Side-chain changes in a minibinder against an Acinetobacter protein

The target is an immunity protein 30 domain-containing protein from Acinetobacter, and the sequence used here may be just one domain of it. The binding site is mostly helical and mixes acidic side chains with aromatic rings, small polar groups and a few basic residues. All structures and binding effects described here are computed predictions, not laboratory measurements.

Target sequence: MTTHTLEQAINNLTKEIQMNHFSNVKDIDNKLAEIMAFNNYLVIRPLARLLEDNAQNDEAIFSIIHSIESFDDDVYIHEIINEFPYLVSKSPYWTTILLIRILNSDIARKCIIEKVSLTTPAIKNSILFLLQRINEEKPKCSEKIIPLMRAVNTI

Starting binder, 63 residues: MMDFEEINEPDIRAFAYRLQLFRRLDPGARAEDYRAIIAKVRERKPDEGSELIDRLERSVLAS

Computed backbone of the complex, before any changes:
Amino acid sequence: MTTHTLEQAINNLTKEIQMNHFSNVKDIDNKLAEIMAFNNYLVIRPLARLLEDNAQNDEAIFSIIHSIESFDDDVYIHEIINEFPYLVSKSPYWTTILLIRILNSDIARKCIIEKVSLTTPAIKNSILFLLQRINEEKPKCSEKIIPLMRAVNTI
Amino acid sequence: MMDFEEINEPDIRAFAYRLQLFRRLDPGARAEDYRAIIAKVRERKPDEGSELIDRLERSVLAS
């Protein structure tokens, strides 16, 4: 069995994406499978950083999204909100999709509401930015947005 | 305005491929393991994708 270290596996996927911008779905899925075999939640942040709004193939983006969402909600949400300040600048479209997917799940939504009051101003501001985008683009999400908006505005 | 339903279709294709890889990597996985993975995806998606997810679930559990 030939294996890479986790760092090498992440580097291989990063180089693939830098070269072709998510155009090779099969190759990305194979590299993701190698990374996910380590079963290490520390991959959530590096993988989320790979998202691009100008990706050639949304299917390959969703392969990453499914991979990071496969971890327990408590761990996933903790890791992903710490990346939100970076992600809203780099890939605001896909970061908005990540938050929409969290809001859709009753369990994940409760989890992010519980966590957000203890986060930094940078994290709170990034969530406010994303919530404003969601409210403008998906008005039917308003009732799911309000409790989280209140939590981020708490001193 | 973002068309959330069109985004969801590539979502389902990616999910289908991820299930095929999971079966290859864990051939001892049982029906309950697949149901848990599928349930999480259902939680993340609005109702518009549930028919495709139902078809995928039936396909995976039938084999």

The binder meets the site mainly through two helices. The first lies across target E59, F62 and H66, and the second faces target E69, D73, R101, N104 and S105. Each candidate makes one change to the current lead, the best design so far, and is compared with it. At the outset, the lead is the starting binder.

The first candidate carries A14K. Binder A14 sits in the first helix, resting against target E59 and F62. The change is expected to reduce affinity and is set aside. The variant cannot be placed reliably on the target, so its contacts are unknown. A lysine might seem a natural partner for the nearby glutamate, but there is probably too little room for so long a side chain.

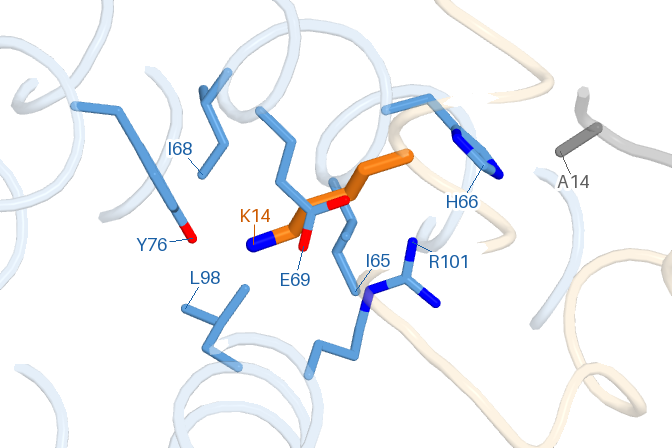
A14K laid onto the earlier pose near target H66, E69 and R101, with the old side chain in gray, the new one in orange and target residues in blue. Each close-up shows one of several predicted models, with close polar atoms joined by dashes; the discussion ignores those that don't recur across predictions.

A14S adds a hydroxyl to the same alanine beside target E59 and F62. Predicted affinity is about the same, and the lead stays. Serine keeps both contacts and hydrogen bonds to the side chain and backbone of target S63, while binder R18 loses its hydrogen bond to target S70. A small residue seems to fit here, and the gains and loss may cancel.

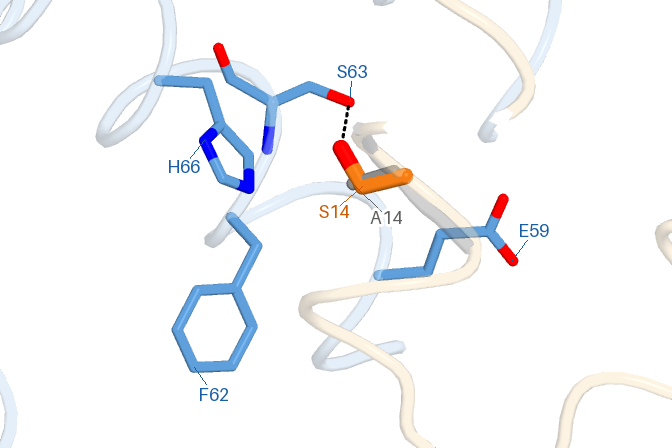
A14S with target E59, F62, S63 and H66.

R44L changes the second helix. Binder R44 lies against target E69 and R101, forms salt bridges with target E69 and D73, and hydrogen bonds through its backbone to target N104. Leucine is expected to reduce affinity. No dependable bound structure emerges, plausibly because a short, uncharged side chain cannot pair with either acidic residue.

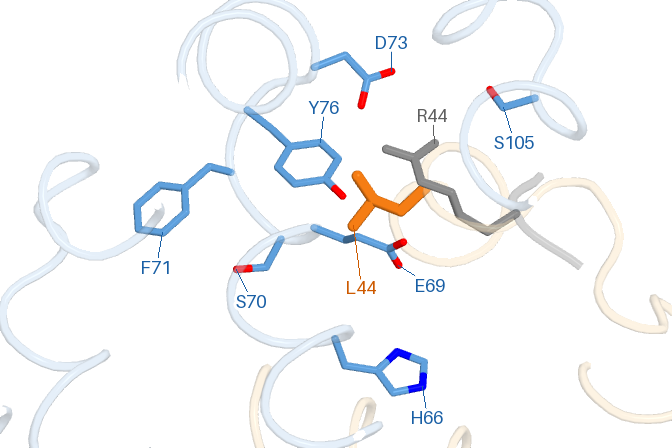
R44L laid onto the earlier pose, with target E69, D73 and Y76.

R44M puts a flexible methionine in place of the arginine that bridges target E69 and D73. Here too the prediction is for reduced affinity, and the binding geometry is uncertain. Methionine can imitate the hydrocarbon stem of arginine but not its charged tip, which suggests that length and flexibility are not enough.

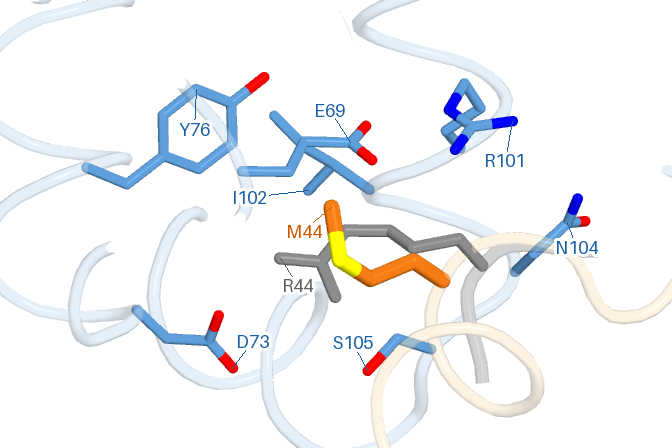
R44M laid onto the earlier pose, with target E69, D73, R101 and N104.

R44P alters both the side chain that pairs with those acids and the backbone that meets target N104. It is expected to reduce affinity, so the lead keeps R44. The complex again cannot be modelled with confidence. Proline may distort the helix, although the missing charge is the explanation common to all three replacements.

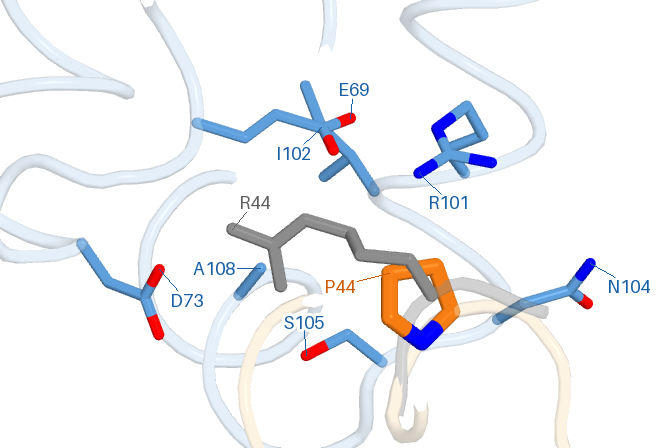
R44P with target E69, D73, R101 and N104.

I7Y lies in the loop before the first helix, where binder I7 touches target F62 and I97. Little change in affinity is expected, and isoleucine stays. The tyrosine makes no consistent contact with the target. Since the original packing can be lost at no clear cost, it probably contributes little.

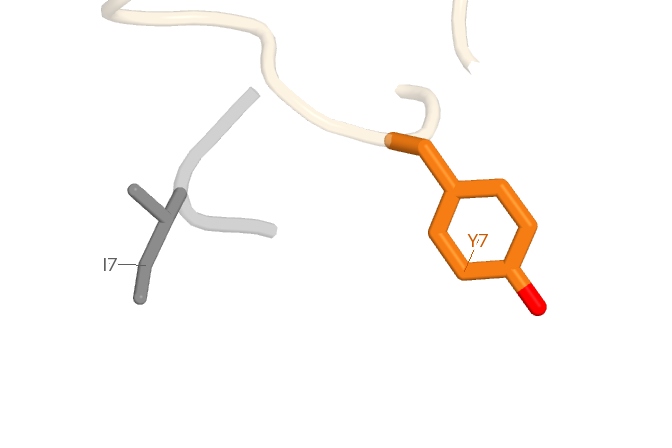
I7Y, with the earlier binder laid onto the new pose and no target residue close enough to draw.

P46G falls just after the second helix, where binder P46 only grazes target N104. This change is expected to enhance affinity greatly, and the candidate becomes the current lead. Glycine makes the same marginal contact. Elsewhere, binder R18 switches its hydrogen bond from target S70 to S67, and binder E43 is no longer close to the like charge of target D73. Replacing the most constrained backbone with the most flexible may let the helix end settle more comfortably, so the benefit is probably indirect.

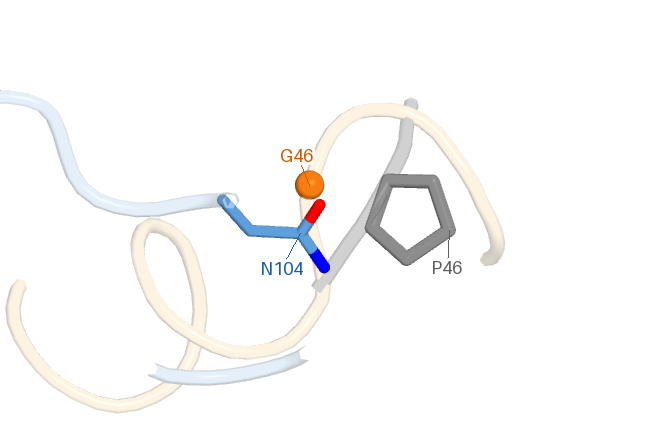
P46G with target N104.

On this new lead, K45H changes the neighboring binder residue, which lightly brushes target N104. Affinity is expected to fall, and K45 is retained. Histidine makes only glancing contact with target R101 and N104. Binder E43 is again near target D73, and binder R18 loses its hydrogen bond to target S67. The bulky ring, or the loss of lysine's positive charge, may disturb how the binder sits.

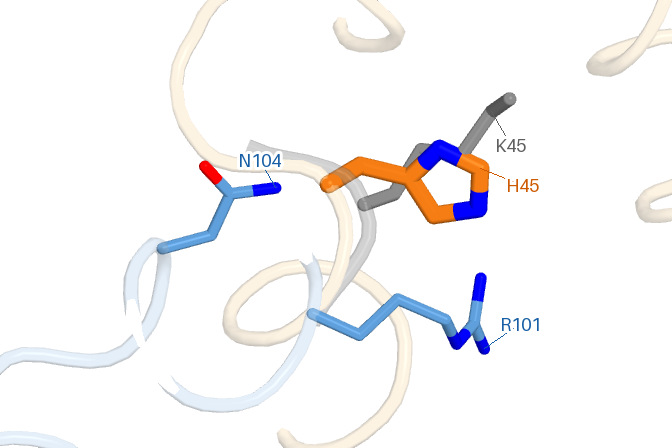
K45H with target R101 and N104.

P10H replaces a proline early in the first helix, which in the current lead contacts target D58 and E59. The expected affinity hardly moves, and the change is not kept. Histidine hydrogen bonds to target D58 and lies against D58 and F62, while binder M2 reaches target Y93, T96 and I97. These gains may be offset at target H66, which loses its packing with binder V41 and its hydrogen bond to the backbone of binder D11.

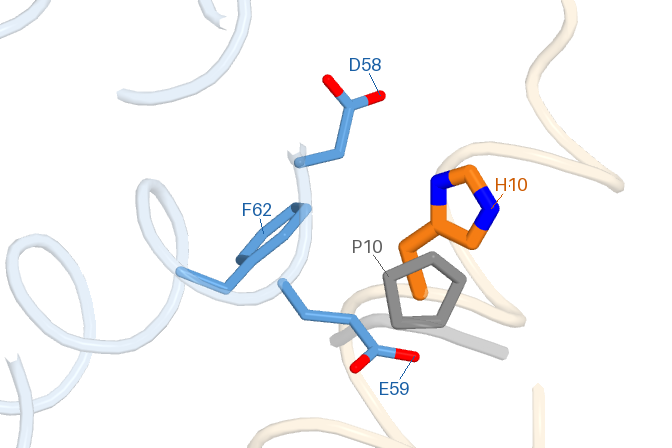
P10H with target D58, E59 and F62.

P10A tries a small residue in place of that proline next to target D58 and E59. It too is predicted to leave affinity about level, so P10 remains. Alanine touches target D58 and F62, with the same gains at binder M2 and the same losses at target H66. Because two very different side chains produce these shared shifts, they probably follow from removing proline.

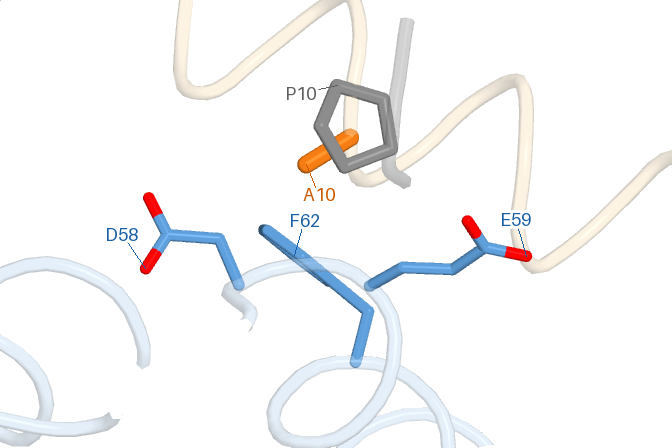
P10A with target D58, E59 and F62.

F15I changes a first-helix phenylalanine that leans on target H66. Reduced affinity is expected, and the lead is unchanged. Isoleucine still contacts that histidine, binder R18 gains a hydrogen bond to its backbone, and binder P10 reaches target F62. However, target H66 loses its contacts with binder V41 and the binder D11 backbone, binder K40 loses a hydrogen bond to the backbone of target F71, and binder E43 approaches target D73. Isoleucine branches right beside the backbone and may sit awkwardly in this helix.

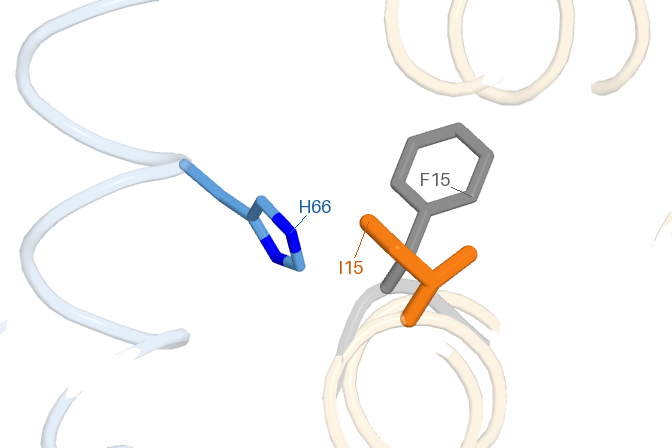
F15I with target H66.

F15L substitutes leucine for the same phenylalanine against target H66. The change is expected to enhance affinity and joins P46G in the current lead. Leucine itself scarcely reaches the histidine. Binder P10 gains contact with target F62, and binder Y17 with target V25. Binder R18 trades its packing on target H66 and its bond to target S67 for a hydrogen bond to the H66 backbone, and binder D11 loses its backbone bond to that histidine. Leucine and isoleucine are the same size, so their opposite outcomes point to shape: leucine branches farther out and generally suits helices better.

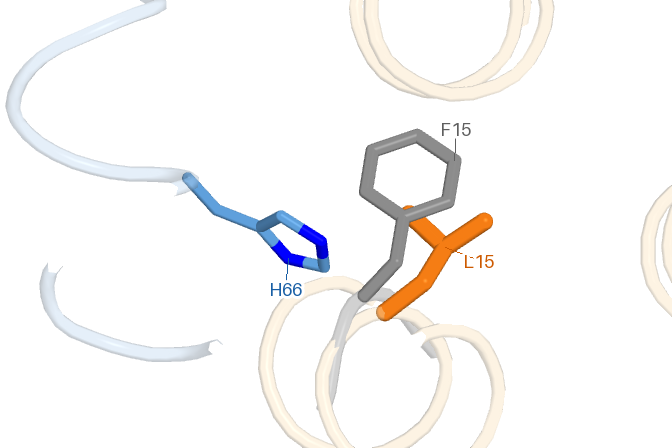
F15L with target H66.

F4P is in the binder's N-terminal loop. F4 touches target I100 in the starting design but has no stable partner in the current lead. Enhanced affinity is predicted, and F4P is carried forward with F15L and P46G. Proline has no stable target contact either. Binder R18 returns to packing on target H66 and bonding to target S67, giving up its bond to the H66 backbone, and binder Y17 leaves target V25. These contacts do not clearly explain the gain, though proline may restrain a loose end.

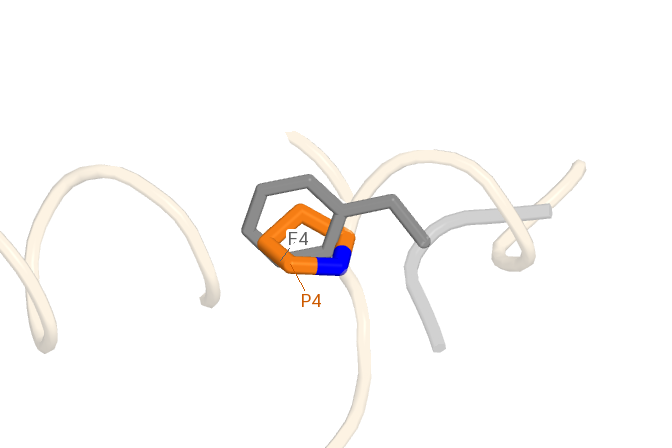
F4P, with no target residue close enough to draw.

D26N removes a negative charge from a binder loop residue that has no regular contact with the target. No appreciable effect on affinity is expected, and D26 stays. Asparagine likewise finds no partner, and binder R18 loses its hydrogen bond to target S67. Neither this charge nor that bond appears decisive.

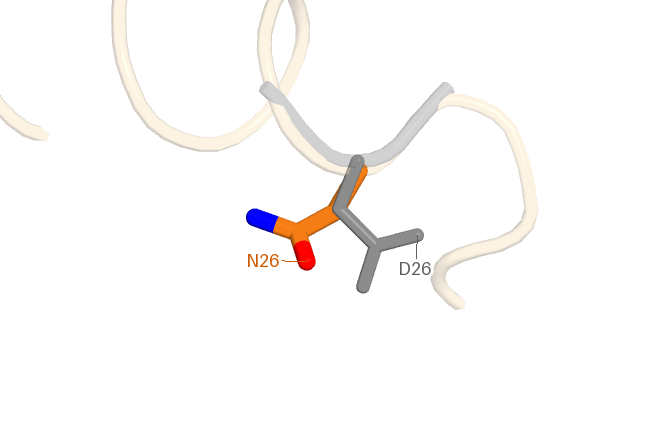
D26N, with no target residue near enough to show.

K40L replaces a second-helix lysine that forms a salt bridge with target D73. It is expected to reduce affinity sharply and is dropped. There is no trustworthy bound structure to inspect. The likely cause is that leucine presents plain hydrocarbon to a carboxylate that previously had a positive partner.

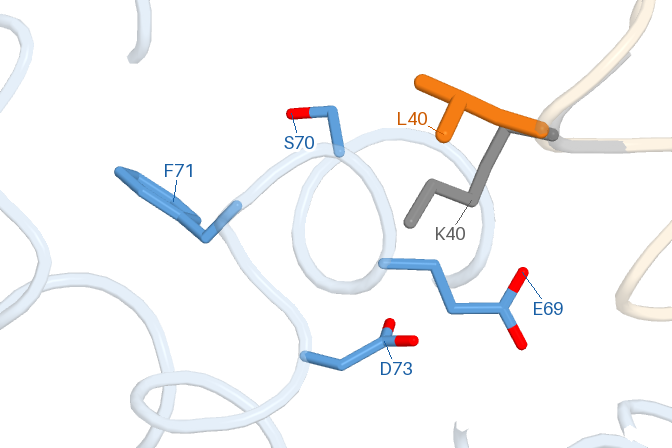
K40L laid onto the earlier pose, with target E69, S70, F71 and D73.

V41A shortens the next binder residue, which rests on target H66. Predicted affinity is essentially unchanged, and the lead keeps valine. Alanine loses the contact, while binder K40 gains hydrogen bonds to the backbone of target E69 and F71. Either the valine contributes little or the new bonds compensate.

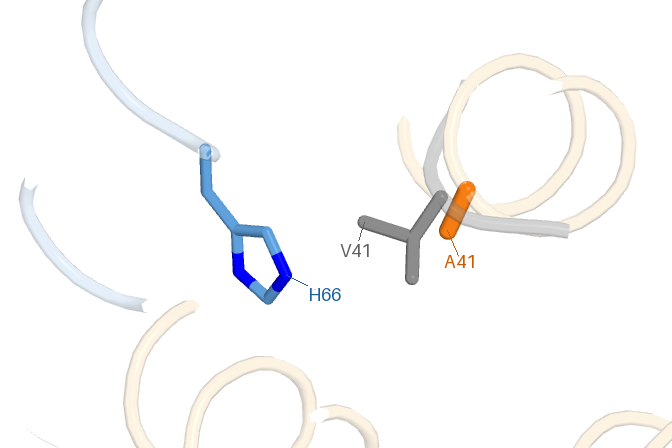
V41A with target H66.

E43Q neutralizes a second-helix glutamate that touches and hydrogen bonds to target S105 while lying near the negative charge of target D73. Affinity is expected to stay much the same, so E43 remains. Glutamine only skims target N104 and S105. Relief from repulsion may be balanced by the loss of the hydrogen bond and packing.

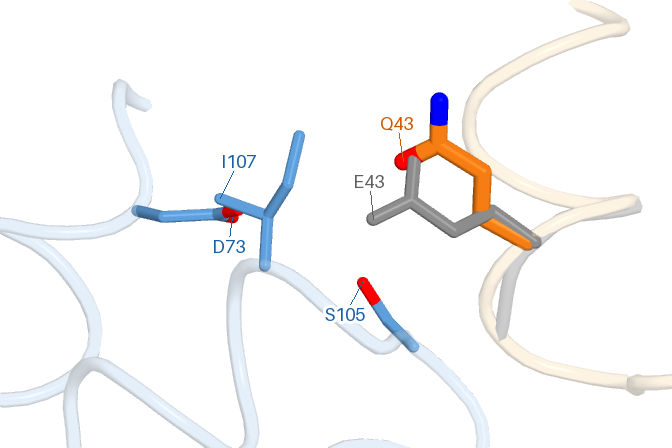
E43Q with target D73, S105 and I107.

R44F places an aromatic ring at binder position 44. In the current lead, the arginine still pairs with target E69 and D73, lies along target R101 and bonds through its backbone to target N104. A large reduction in affinity is expected, and the change is discarded. No reliable binding arrangement is found. Phenylalanine supplies bulk but, like the other replacements here, cannot form the salt bridges, which probably accounts for the loss.

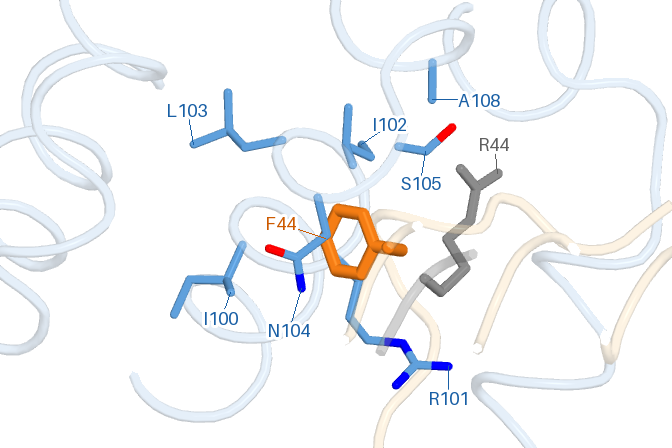
R44F laid onto the earlier pose, with target R101, N104 and S105.

K40V puts valine in place of the binder lysine paired with target D73. This is expected to reduce affinity greatly, and K40 is kept. The variant's position on the target is uncertain. Valine and leucine differ in size and branching yet fare similarly, which points to the loss of the long, positively charged side chain.

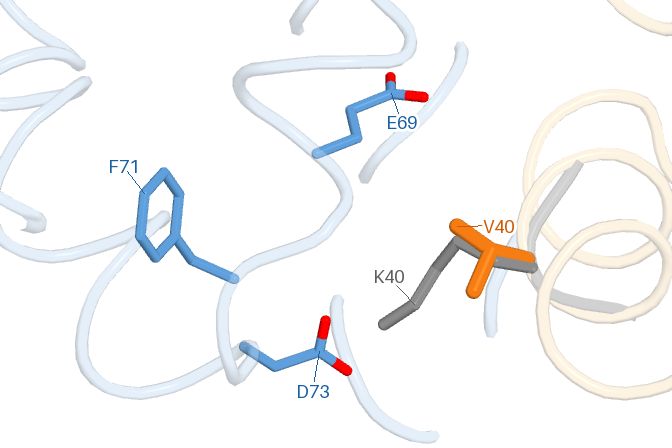
K40V laid onto the earlier pose, with target E69, F71 and D73.

The best design in the series combines F4P, F15L and P46G. Its predicted affinity is far higher than that of the starting binder, and its interface is modelled with confidence.

Final sequence: MMDPEEINEPDIRALAYRLQLFRRLDPGARAEDYRAIIAKVRERKGDEGSELIDRLERSVLAS

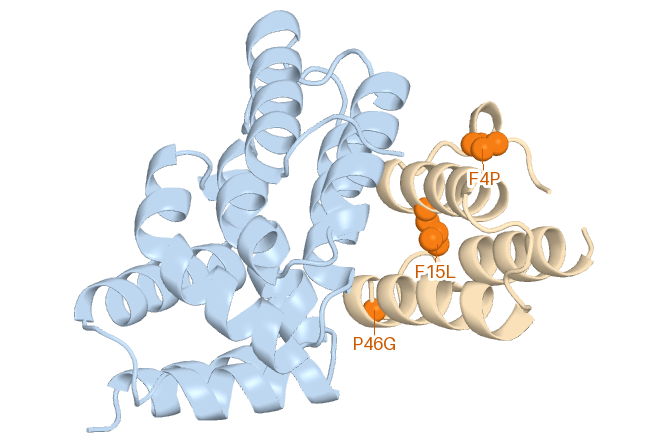
The whole final complex, with the target in pale blue, the binder in pale orange and the side chains that differ from the start as orange spheres.

Against this target, the predictions most clearly favor long, positively charged side chains at binder positions 40 and 44: a lysine for target D73 and an arginine for target E69 and D73. Every nonpolar replacement tried at these positions lowers expected affinity. Nearby, the backbones of binder R44 and K45 hydrogen bond to target N104, and lysine is preferred to histidine at position 45.

On the first helix, the predictions favor a small residue, alanine or serine, at position 14 against target E59 and F62. Around it, binder D11 pairs with target R101 and hydrogen bonds to target H66, binder R13 pairs with target E59, and binder R18 meets target H66 and S67. Binder Y17 and L21 add packing on target E59 and D29, respectively. These five binder residues are never varied, so their individual importance is untested. Binder positions 7, 10, 26, 41 and 43 tolerate the changes tried.

The predicted gains come from residues with little or no direct target contact, which probably act through the binder's shape and flexibility: proline at position 4, leucine at 15 and, above all, glycine at 46. The favored binder keeps these alongside K40 and R44, and avoids lysine at 14, isoleucine at 15, histidine at 45 and nonpolar residues at 40 or 44.